Design review: a minibinder for a dinitrogenase iron-molybdenum cofactor biosynthesis domain

The target is a dinitrogenase iron-molybdenum cofactor biosynthesis domain-containing protein from the TACK group of archaea, possibly one domain of a longer chain. Its sequence: MEKIAIPAKGPEGLDALTFGQPIYAPFFTIVTIEGGEVKEVEVIRNPASALLPYRGPSLASWLKHMGVSVVIAISFPEDVIYSLTSWGIKPVFIVGKRVRELLEAYLSALK

The starting design, an 80-residue minibinder: QSPEEREARREERKLRRLLRKLKNNPGAFESPEVKRAFRRALKRIVKITKSDAFKDDKSLDQFVDWVFSPDGRQIFGQPQ

Backbone model:
């Protein structure tokens, strides 16, 4: 069972356009995978932008607390990679336009 | 500045005081009173400003739980 976060420009879940990098994304689409299948899709706003110092470490800490083990995005600044890895979260680079494309490419690569 | 905006600013100041308390007093992370005050202030701000930062009470509670968790303590507390 695996929980994946994908930065998104809007609240449309898998149909959302992905946001270029995680730290400033207004939304995350959170996907729960069980047995290679999508079990649940949840959309959350990124609270890091409003209240948090140290945005990279704060985002990583919060995603870990949410149970996220993987972040898929089209771009990761080096400090964001370091923060995610330090909190046990795997950053995965996949190019795409919509959240669904990133997720499907990731799942295909696992097979 | 409307009465609602003035109330929101009061709650924002309270939230900042609570964040300073967490940073300066490690025991505050384990205080149910501090956690309830933080949650209440945040919920009031969200309601007054009609903020969409949290989808529902569950997501707000998850954020508060994170702040007071060991993971949040590494961010909001004193370095150690």
């Amino acid at each position: 069972m695996e929980k994946i976060a994908i930065p998104a420009k809007g609240p449309e879940g898998l149909d959302a356009l992905t946001f270029g990098q995680p730290i400033y994304a207004p939304f995350f689409t959170i996907v729960t995978i069980e047995g290679g299948e999508v079990k649940e899709v949840e959309v959350i706003r990124n609270p890091a932008s409003a209240l948090l110092p140290y945005r990279g470490p704060s985002l990583a800490s919060w995603l870990k607390h949410m149970g996220v083990s993987v972040v898929i995005a089209i771009s990761f600044p080096e400090d964001v990679i370091y923060s995610l890895t330090s909190w046990g979260i795997k950053p995965v680079f996949i190019v795409g336009k919509r959240v669904r494309e990133l997720l499907e490419a990731y799942l295909s690569a696992l097979k | 500045q409307s009465p609602e905006e003035r109330e929101a600013r009061r709650e924002e100041r309270k939230l900042r005081r609570l964040l300073r308390k967490l940073k300066n007093n490690p025991g505050a992370f384990e205080s149910p009173e501090v956690k309830r005050a933080f949650r209440r202030a945040l919920k009031r701000i969200v309601k007054i400003t009609k903020s969409d930062a949290f989808k529902d009470d569950k997501s707000l509670d998850q954020f508060v739980d994170w702040v007071f968790s060991p993971d949040g303590r590494q961010i909001f507390g004193q370095p150690q």

The site on the target takes in Phe27 and Arg45 on strands; Pro47, Leu52, Pro53 and Tyr54 in loops; and Ala48, Ala50, Leu51, Pro57, Ser58, Ser61, Trp62, His65 and Trp87 in helices. All structures and binding outcomes here are computed, not measured. Each variant is compared with the parent sequence, meaning the best design up to that point. The first parent is the starting design, which the prediction cannot place reliably on the target.

Variant 1. K23R + A53L is predicted to improve binding. The binder now has a modelled position on the target, with its loop residue Leu53 resting against target Leu51 and Arg23, in helix 1, just grazing target Tyr54. Leucine offers a nonpolar neighbour much more surface than alanine does, which could help seat the loop. The mutations arrive together, however, so neither can be given the credit. Both are carried forward.

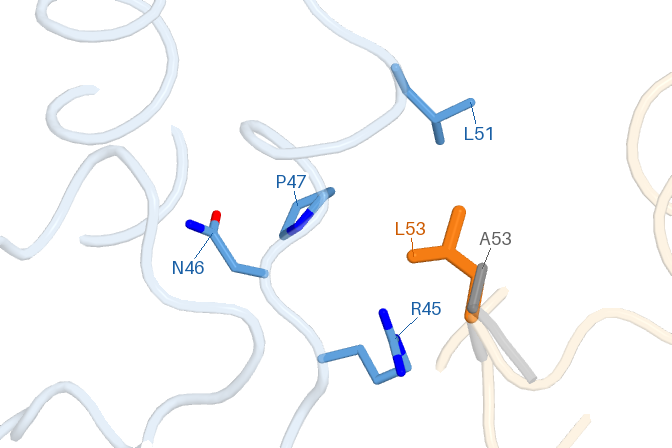
A53L near target Arg45, Asn46, Pro47 and Leu51, with the old side chain in gray, the new one in orange and target residues in blue. In every panel, a dashed line is a polar contact in that particular model; a bond that most other predictions lack is treated as absent in the text.

Variant 2. D52S + S69I is predicted to impair binding. In the parent, binder Asp52 lies against target Arg45 and forms a salt bridge with it, while binder Ser69, also in a loop, only brushes target His65. The variant has no dependable placement. Serine cannot pair with arginine by charge, which is one plausible cause, but a bulky isoleucine at position 69 could also disturb its loop. The parent sequence stays.

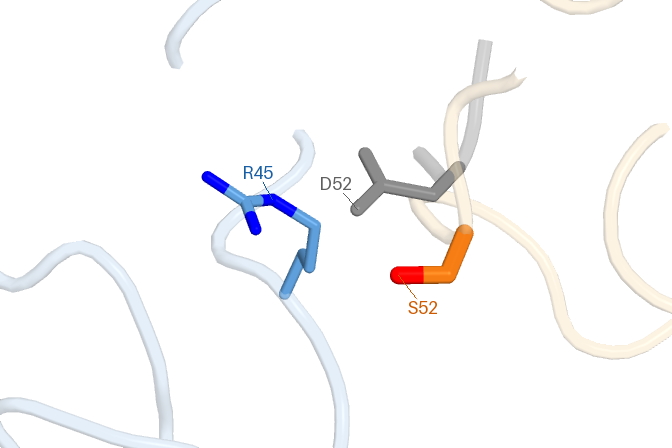
D52S beside target Arg45.

Variant 3. With W66R, predicted binding is severely impaired. Binder Trp66, in helix 4, sits against target Leu52, Ser61, Trp62 and His65 and makes a hydrogen bond to Ser61. With arginine there, the complex can no longer be modelled with confidence. Arginine is long and can donate hydrogen bonds, but it replaces a broad, rigid ring with a flexible chain and a charge. This single mutation suggests that the patch depends on the ring's nonpolar surface, and Trp66 is retained.

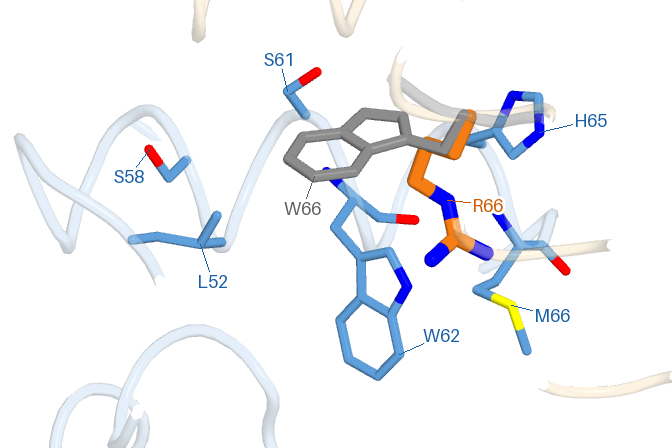
W66R, laid onto the parent's pose, among target Leu52, Ser58, Ser61, Trp62, His65 and Met66.

Variant 4. W66F + D71R is predicted to impair binding greatly. Besides the Trp66 contacts, the parent has binder Asp71, in helix 5, touching target Trp87 and making a backbone hydrogen bond to target Ser61. The variant loses its defined position. Phenylalanine is aromatic but smaller than tryptophan and has no ring NH to donate, while Arg71 reverses a charge close to target Lys64 and His65. Either could be responsible, and neither is kept.

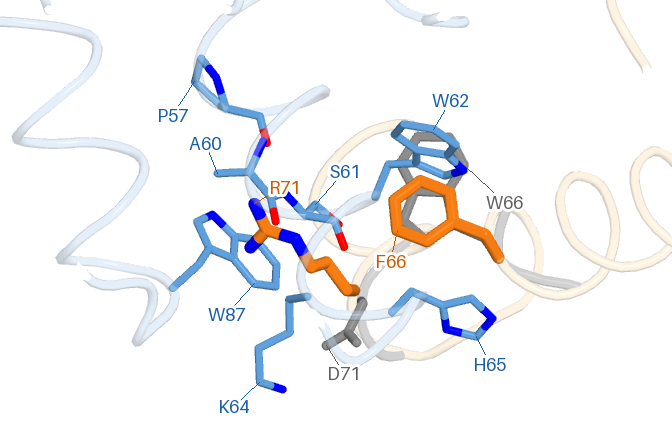
W66F + D71R, laid onto the parent's pose, with target Pro57, Ala60, Ser61, Trp62, Lys64, His65 and Trp87.

Variant 5. G72H causes a large predicted impairment of binding. Binder Gly72, in helix 5, makes only glancing contact with target Ser61, yet histidine here leaves the binder without a reliable docking position. The likely explanation is space: glycine lets the helix approach the target closely, and an imidazole ring may not fit. A residue can matter even when it makes little contact, and the glycine stays.

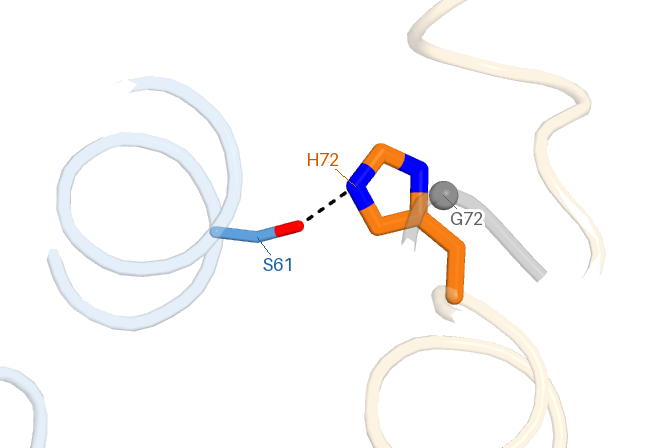
G72H next to target Ser61.

Variant 6. The mutation I75V is predicted to improve binding. Binder Ile75, in helix 5, contacts target Pro57, Ser58 and Ser61. Valine keeps Pro57 and Ser58, gives up Ser61, and reaches target Tyr54 and Trp87, while binder Trp66 adds a contact with target Ser58. Removing one carbon preserves the branched, nonpolar character and apparently lets the helix settle nearer the aromatic residues. Val75 joins the parent sequence.

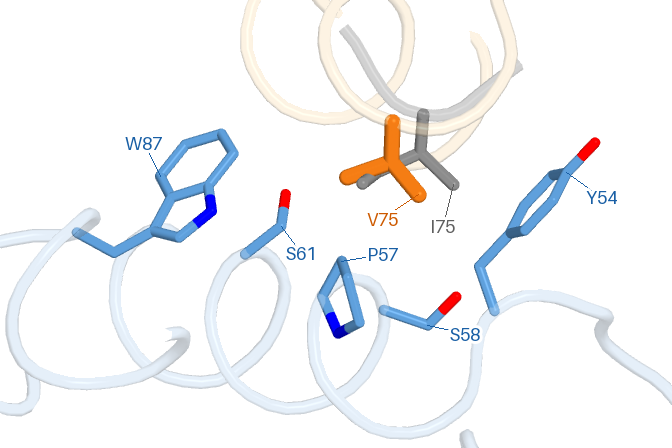
I75V with target Tyr54, Pro57, Ser58, Ser61 and Trp87.

Variant 7. For A41V + R73Q, the prediction is improved binding. Neither binder position, 41 in helix 3 or 73 in helix 5, has a consistent contact with the target before or after. Elsewhere, binder Phe54 gains a contact with target Pro47 and binder Phe76 with target Tyr54, while binder Asp71 loses a salt bridge to target Lys64. The effect may be indirect, through the arrangement of the binder's helices, but the contacts do not show how or which mutation matters. Both are carried forward.

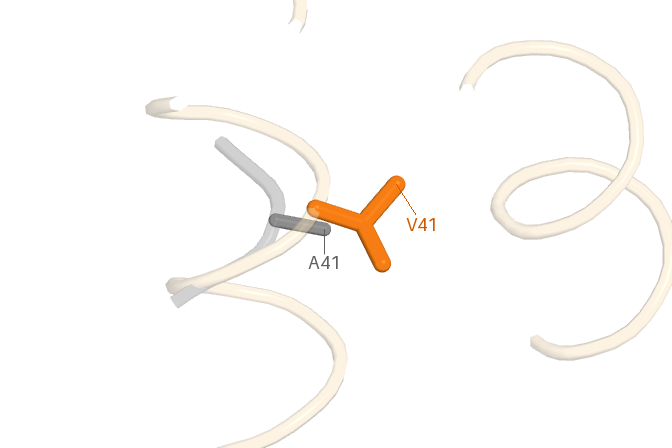
A41V, with no target residue close enough to be drawn.

Variant 8. L19K is predicted to impair binding sharply. Binder Leu19, in helix 1, lies against Leu52 and Pro53 of the target loop, and the lysine variant cannot be placed with confidence. Neither of those target side chains can pair with a charged amine. Lysine probably both removes a close nonpolar fit and brings a charge where it is poorly solvated. The parent keeps Leu19.

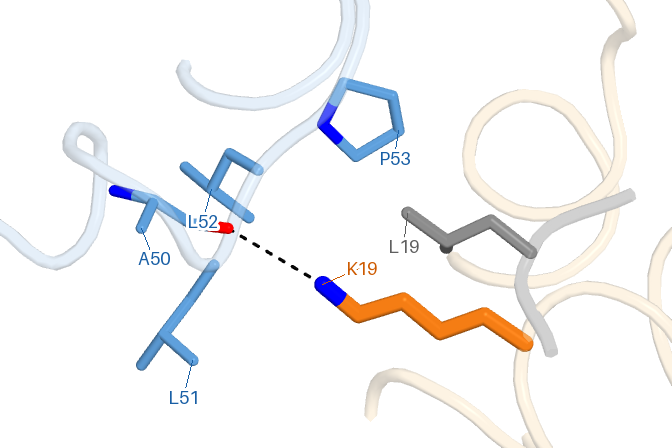
L19K facing target Ala50, Leu51, Leu52 and Pro53.

Variant 9. K55G leaves predicted binding essentially unchanged. Binder Lys55, in the same loop as Leu53, is only in marginal contact with target Arg45, and the same holds for glycine. Since the whole side chain can go with little effect, it seems to contribute little on balance, and removing its positive charge near the arginine brings no clear gain. The parent sequence continues with Lys55.

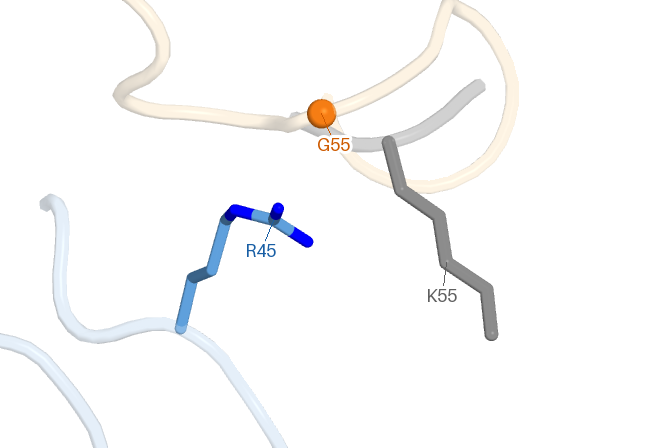
K55G near target Arg45.

Variant 10. Binding is predicted to be greatly impaired by L19R. The contacts that binder Leu19 makes with target Leu52 and Pro53 again give way to an uncertain placement. Arginine's flat guanidinium group can stack on some surfaces, but it is evidently no substitute here. Together with the lysine result, this suggests that a long, positively charged side chain does not suit this nonpolar spot. Leu19 remains.

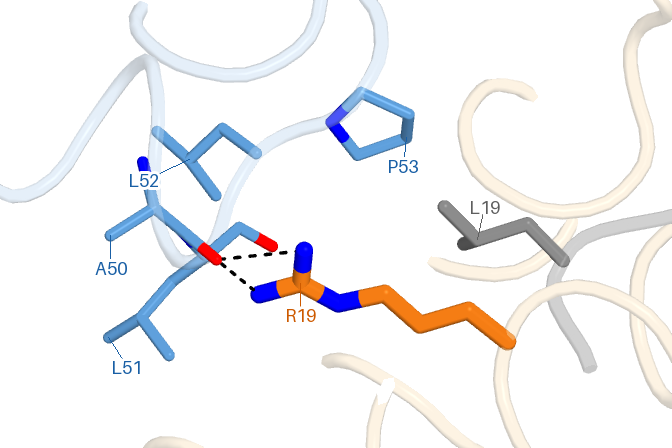
L19R facing target Ala50, Leu51, Leu52 and Pro53.

Variant 11. D52S + L53M + F54Y is predicted to impair binding heavily. In the parent's loop, Asp52 makes a backbone hydrogen bond to target Arg45, Leu53 covers target Pro47, Ala50 and Leu51, and Phe54 meets target Pro47 and Leu51. No trustworthy complex emerges for the variant. It removes a charge, trades a branched side chain for a more flexible one, and adds a hydroxyl beside a nonpolar surface. D52S now appears in two unfavorable variants, but never alone, so the cause is unresolved. None of these mutations is kept.

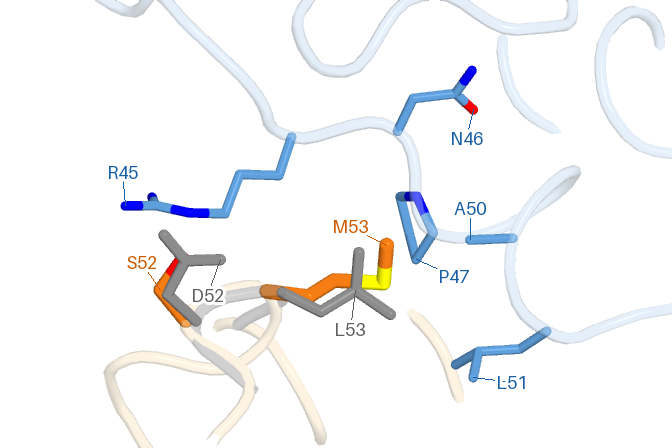
L53M and D52S, laid onto the parent's pose, with target Arg45, Asn46, Pro47, Ala50 and Leu51.

Variant 12. F76Y is predicted to improve binding. Binder Phe76, in helix 5, rests on target Leu52, Pro53 and Tyr54. Tyrosine keeps Leu52 and Tyr54, loses the Pro53 contact in this model, and forms a hydrogen bond to target Ser58. The new hydroxyl probably pays off because it finds a polar partner while the ring still covers nonpolar surface. Tyr76 enters the parent sequence.

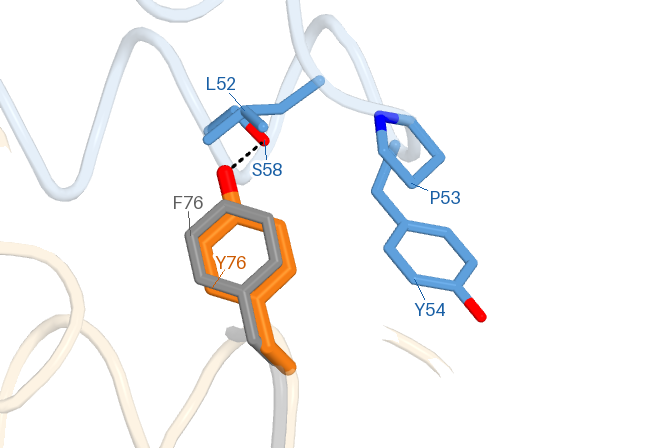
F76Y with target Leu52, Pro53, Tyr54 and Ser58.

Variant 13. W66F + D71E impairs predicted binding. Binder Phe66 still meets target Ser61, Trp62 and His65, but lacks tryptophan's contacts with Ala48, Leu52 and Ser58 and its hydrogen bond to Ser61. Binder Glu71 keeps aspartate's hydrogen bond to target His65 and its contact with Trp87, and now also leans on His65, but the backbone hydrogen bond to Ser61 goes. Binder Leu53 also loses target Pro47. The smaller ring seems to cover too little of the patch, although the longer acid may share the blame. The complex stays defined here, unlike in variant 4, hinting that position 71 tolerates an acid better than arginine, though the parents differ. Both mutations are dropped.

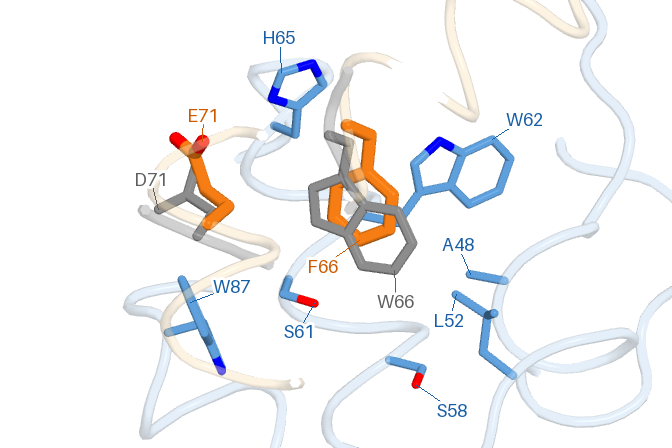
W66F + D71E with target Ala48, Leu52, Ser58, Ser61, Trp62, His65 and Trp87.

Variant 14. An improvement in binding is predicted for E12K + V46P + S59E. Binder positions 12, in helix 1, and 46, in helix 3, have no lasting target contact before or after. In helix 4, Glu59 comes just within reach of target Arg45, which serine does not. Elsewhere, binder Leu15 gains target Leu52, and binder Leu42 and Ile45 gain target Leu51. Binder Asp52 loses its backbone hydrogen bond to target Arg45, and binder Trp66 its contact with target Ala48. Proline may reshape helix 3 so that nearby nonpolar residues reach the target, and glutamate may complement the arginine, but no mutation is tested separately. All three are carried forward.

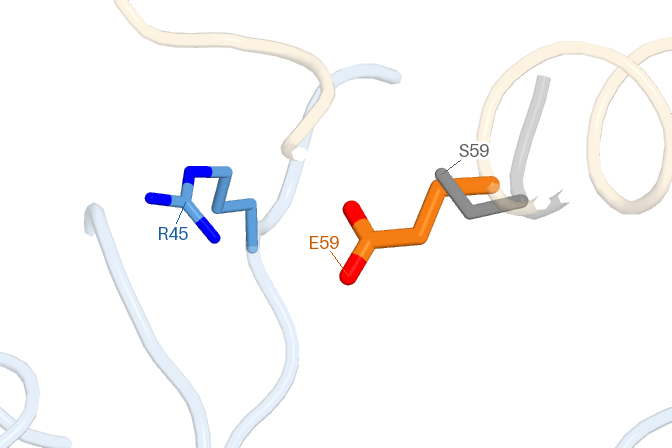
S59E near target Arg45.

Variant 15. D52E + F63Y is predicted to impair binding. Binder Glu52 makes a backbone hydrogen bond to target Arg45 in place of aspartate's packing and salt bridge. In helix 4, Tyr63 keeps phenylalanine's contacts with target Pro47, Ala48, Leu52 and Trp62 and adds a hydrogen bond to the Ala48 backbone. Binder Val75 gains target Ser58 and binder Tyr76 a hydrogen bond to the backbone of target Pro53, but binder Trp66 loses target Leu52. The new hydrogen bonds do not add up to a gain, perhaps because the longer acid misplaces its charge or the hydroxyl crowds a nonpolar pocket. The parent sequence stands.

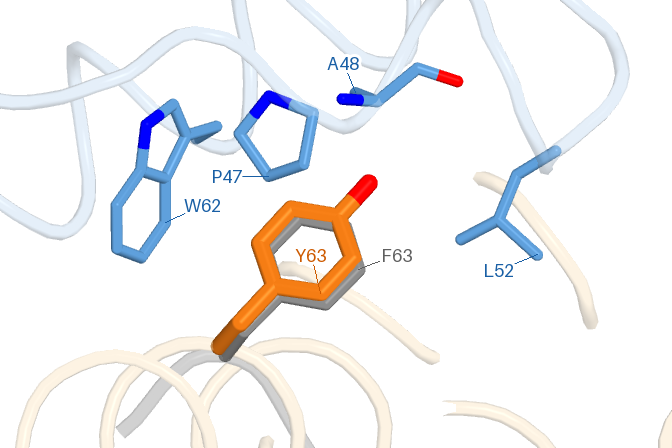
F63Y with target Pro47, Ala48, Leu52 and Trp62.

Variant 16. L19F also impairs binding in the prediction. Binder Phe19 touches target Leu52 and Pro53 just as leucine does, but other contacts disappear: binder Leu15 with target Leu52, binder Leu42 with target Leu51, and binder Phe63 with target Ala48. The larger ring may prop the surrounding residues away from the target. Unlike lysine and arginine, it preserves a defined complex, so position 19 appears to need nonpolar character first and suitable size second. Leu19 is kept.

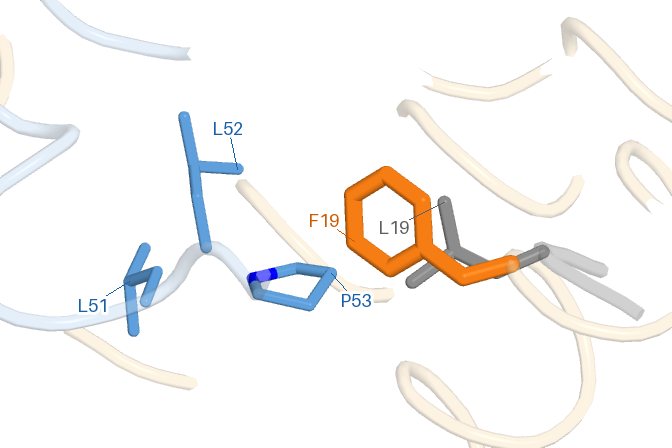
L19F with target Leu51, Leu52 and Pro53.

The best design overall is variant 14, which carries E12K + K23R + A41V + V46P + A53L + S59E + R73Q + I75V + F76Y. Its predicted binding is greatly improved over the start, and its interface is modelled with confidence. Its sequence: QSPEEREARREKRKLRRLLRKLRNNPGAFESPEVKRAFRRVLKRIPKITKSDLFKDDKELDQFVDWVFSPDGQQVYGQPQ

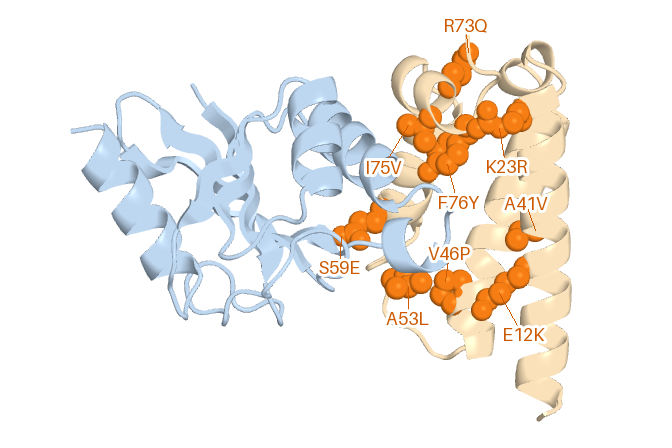
The final complex, with the target in pale blue, the binder in pale orange and side chains that differ from the start as orange spheres.

The predictions favor a binder that encloses the target's nonpolar stretch from Pro47 to Pro53. Binder Leu15 and Leu19 cover target Leu52; Leu42, Ile45, Leu53 and Phe54 surround target Leu51; and Phe63 spans target Pro47, Ala48, Leu52 and Trp62. Leucine is the best of the residues tried at position 19. On the neighbouring target helix, the models prefer tryptophan at binder position 66, for its broad ring and hydrogen bond to Ser61, with glycine at 72, compact valine at 75 and a tyrosine at 76 that bonds to target Ser58.

Around this core, binder Asp52 pairs with target Arg45, Asp71 bonds to target Ser61 and His65, Arg23 bonds to target Tyr54, and Gln74 lies against target Trp87. Short acids at 52 and 71 look preferable, though neither is changed alone. The predictions argue against positive charge at 19 or 66, a large ring at 19 and bulk at 72. They also caution against assuming that an added hydrogen bond helps when packing or a salt bridge is lost with it.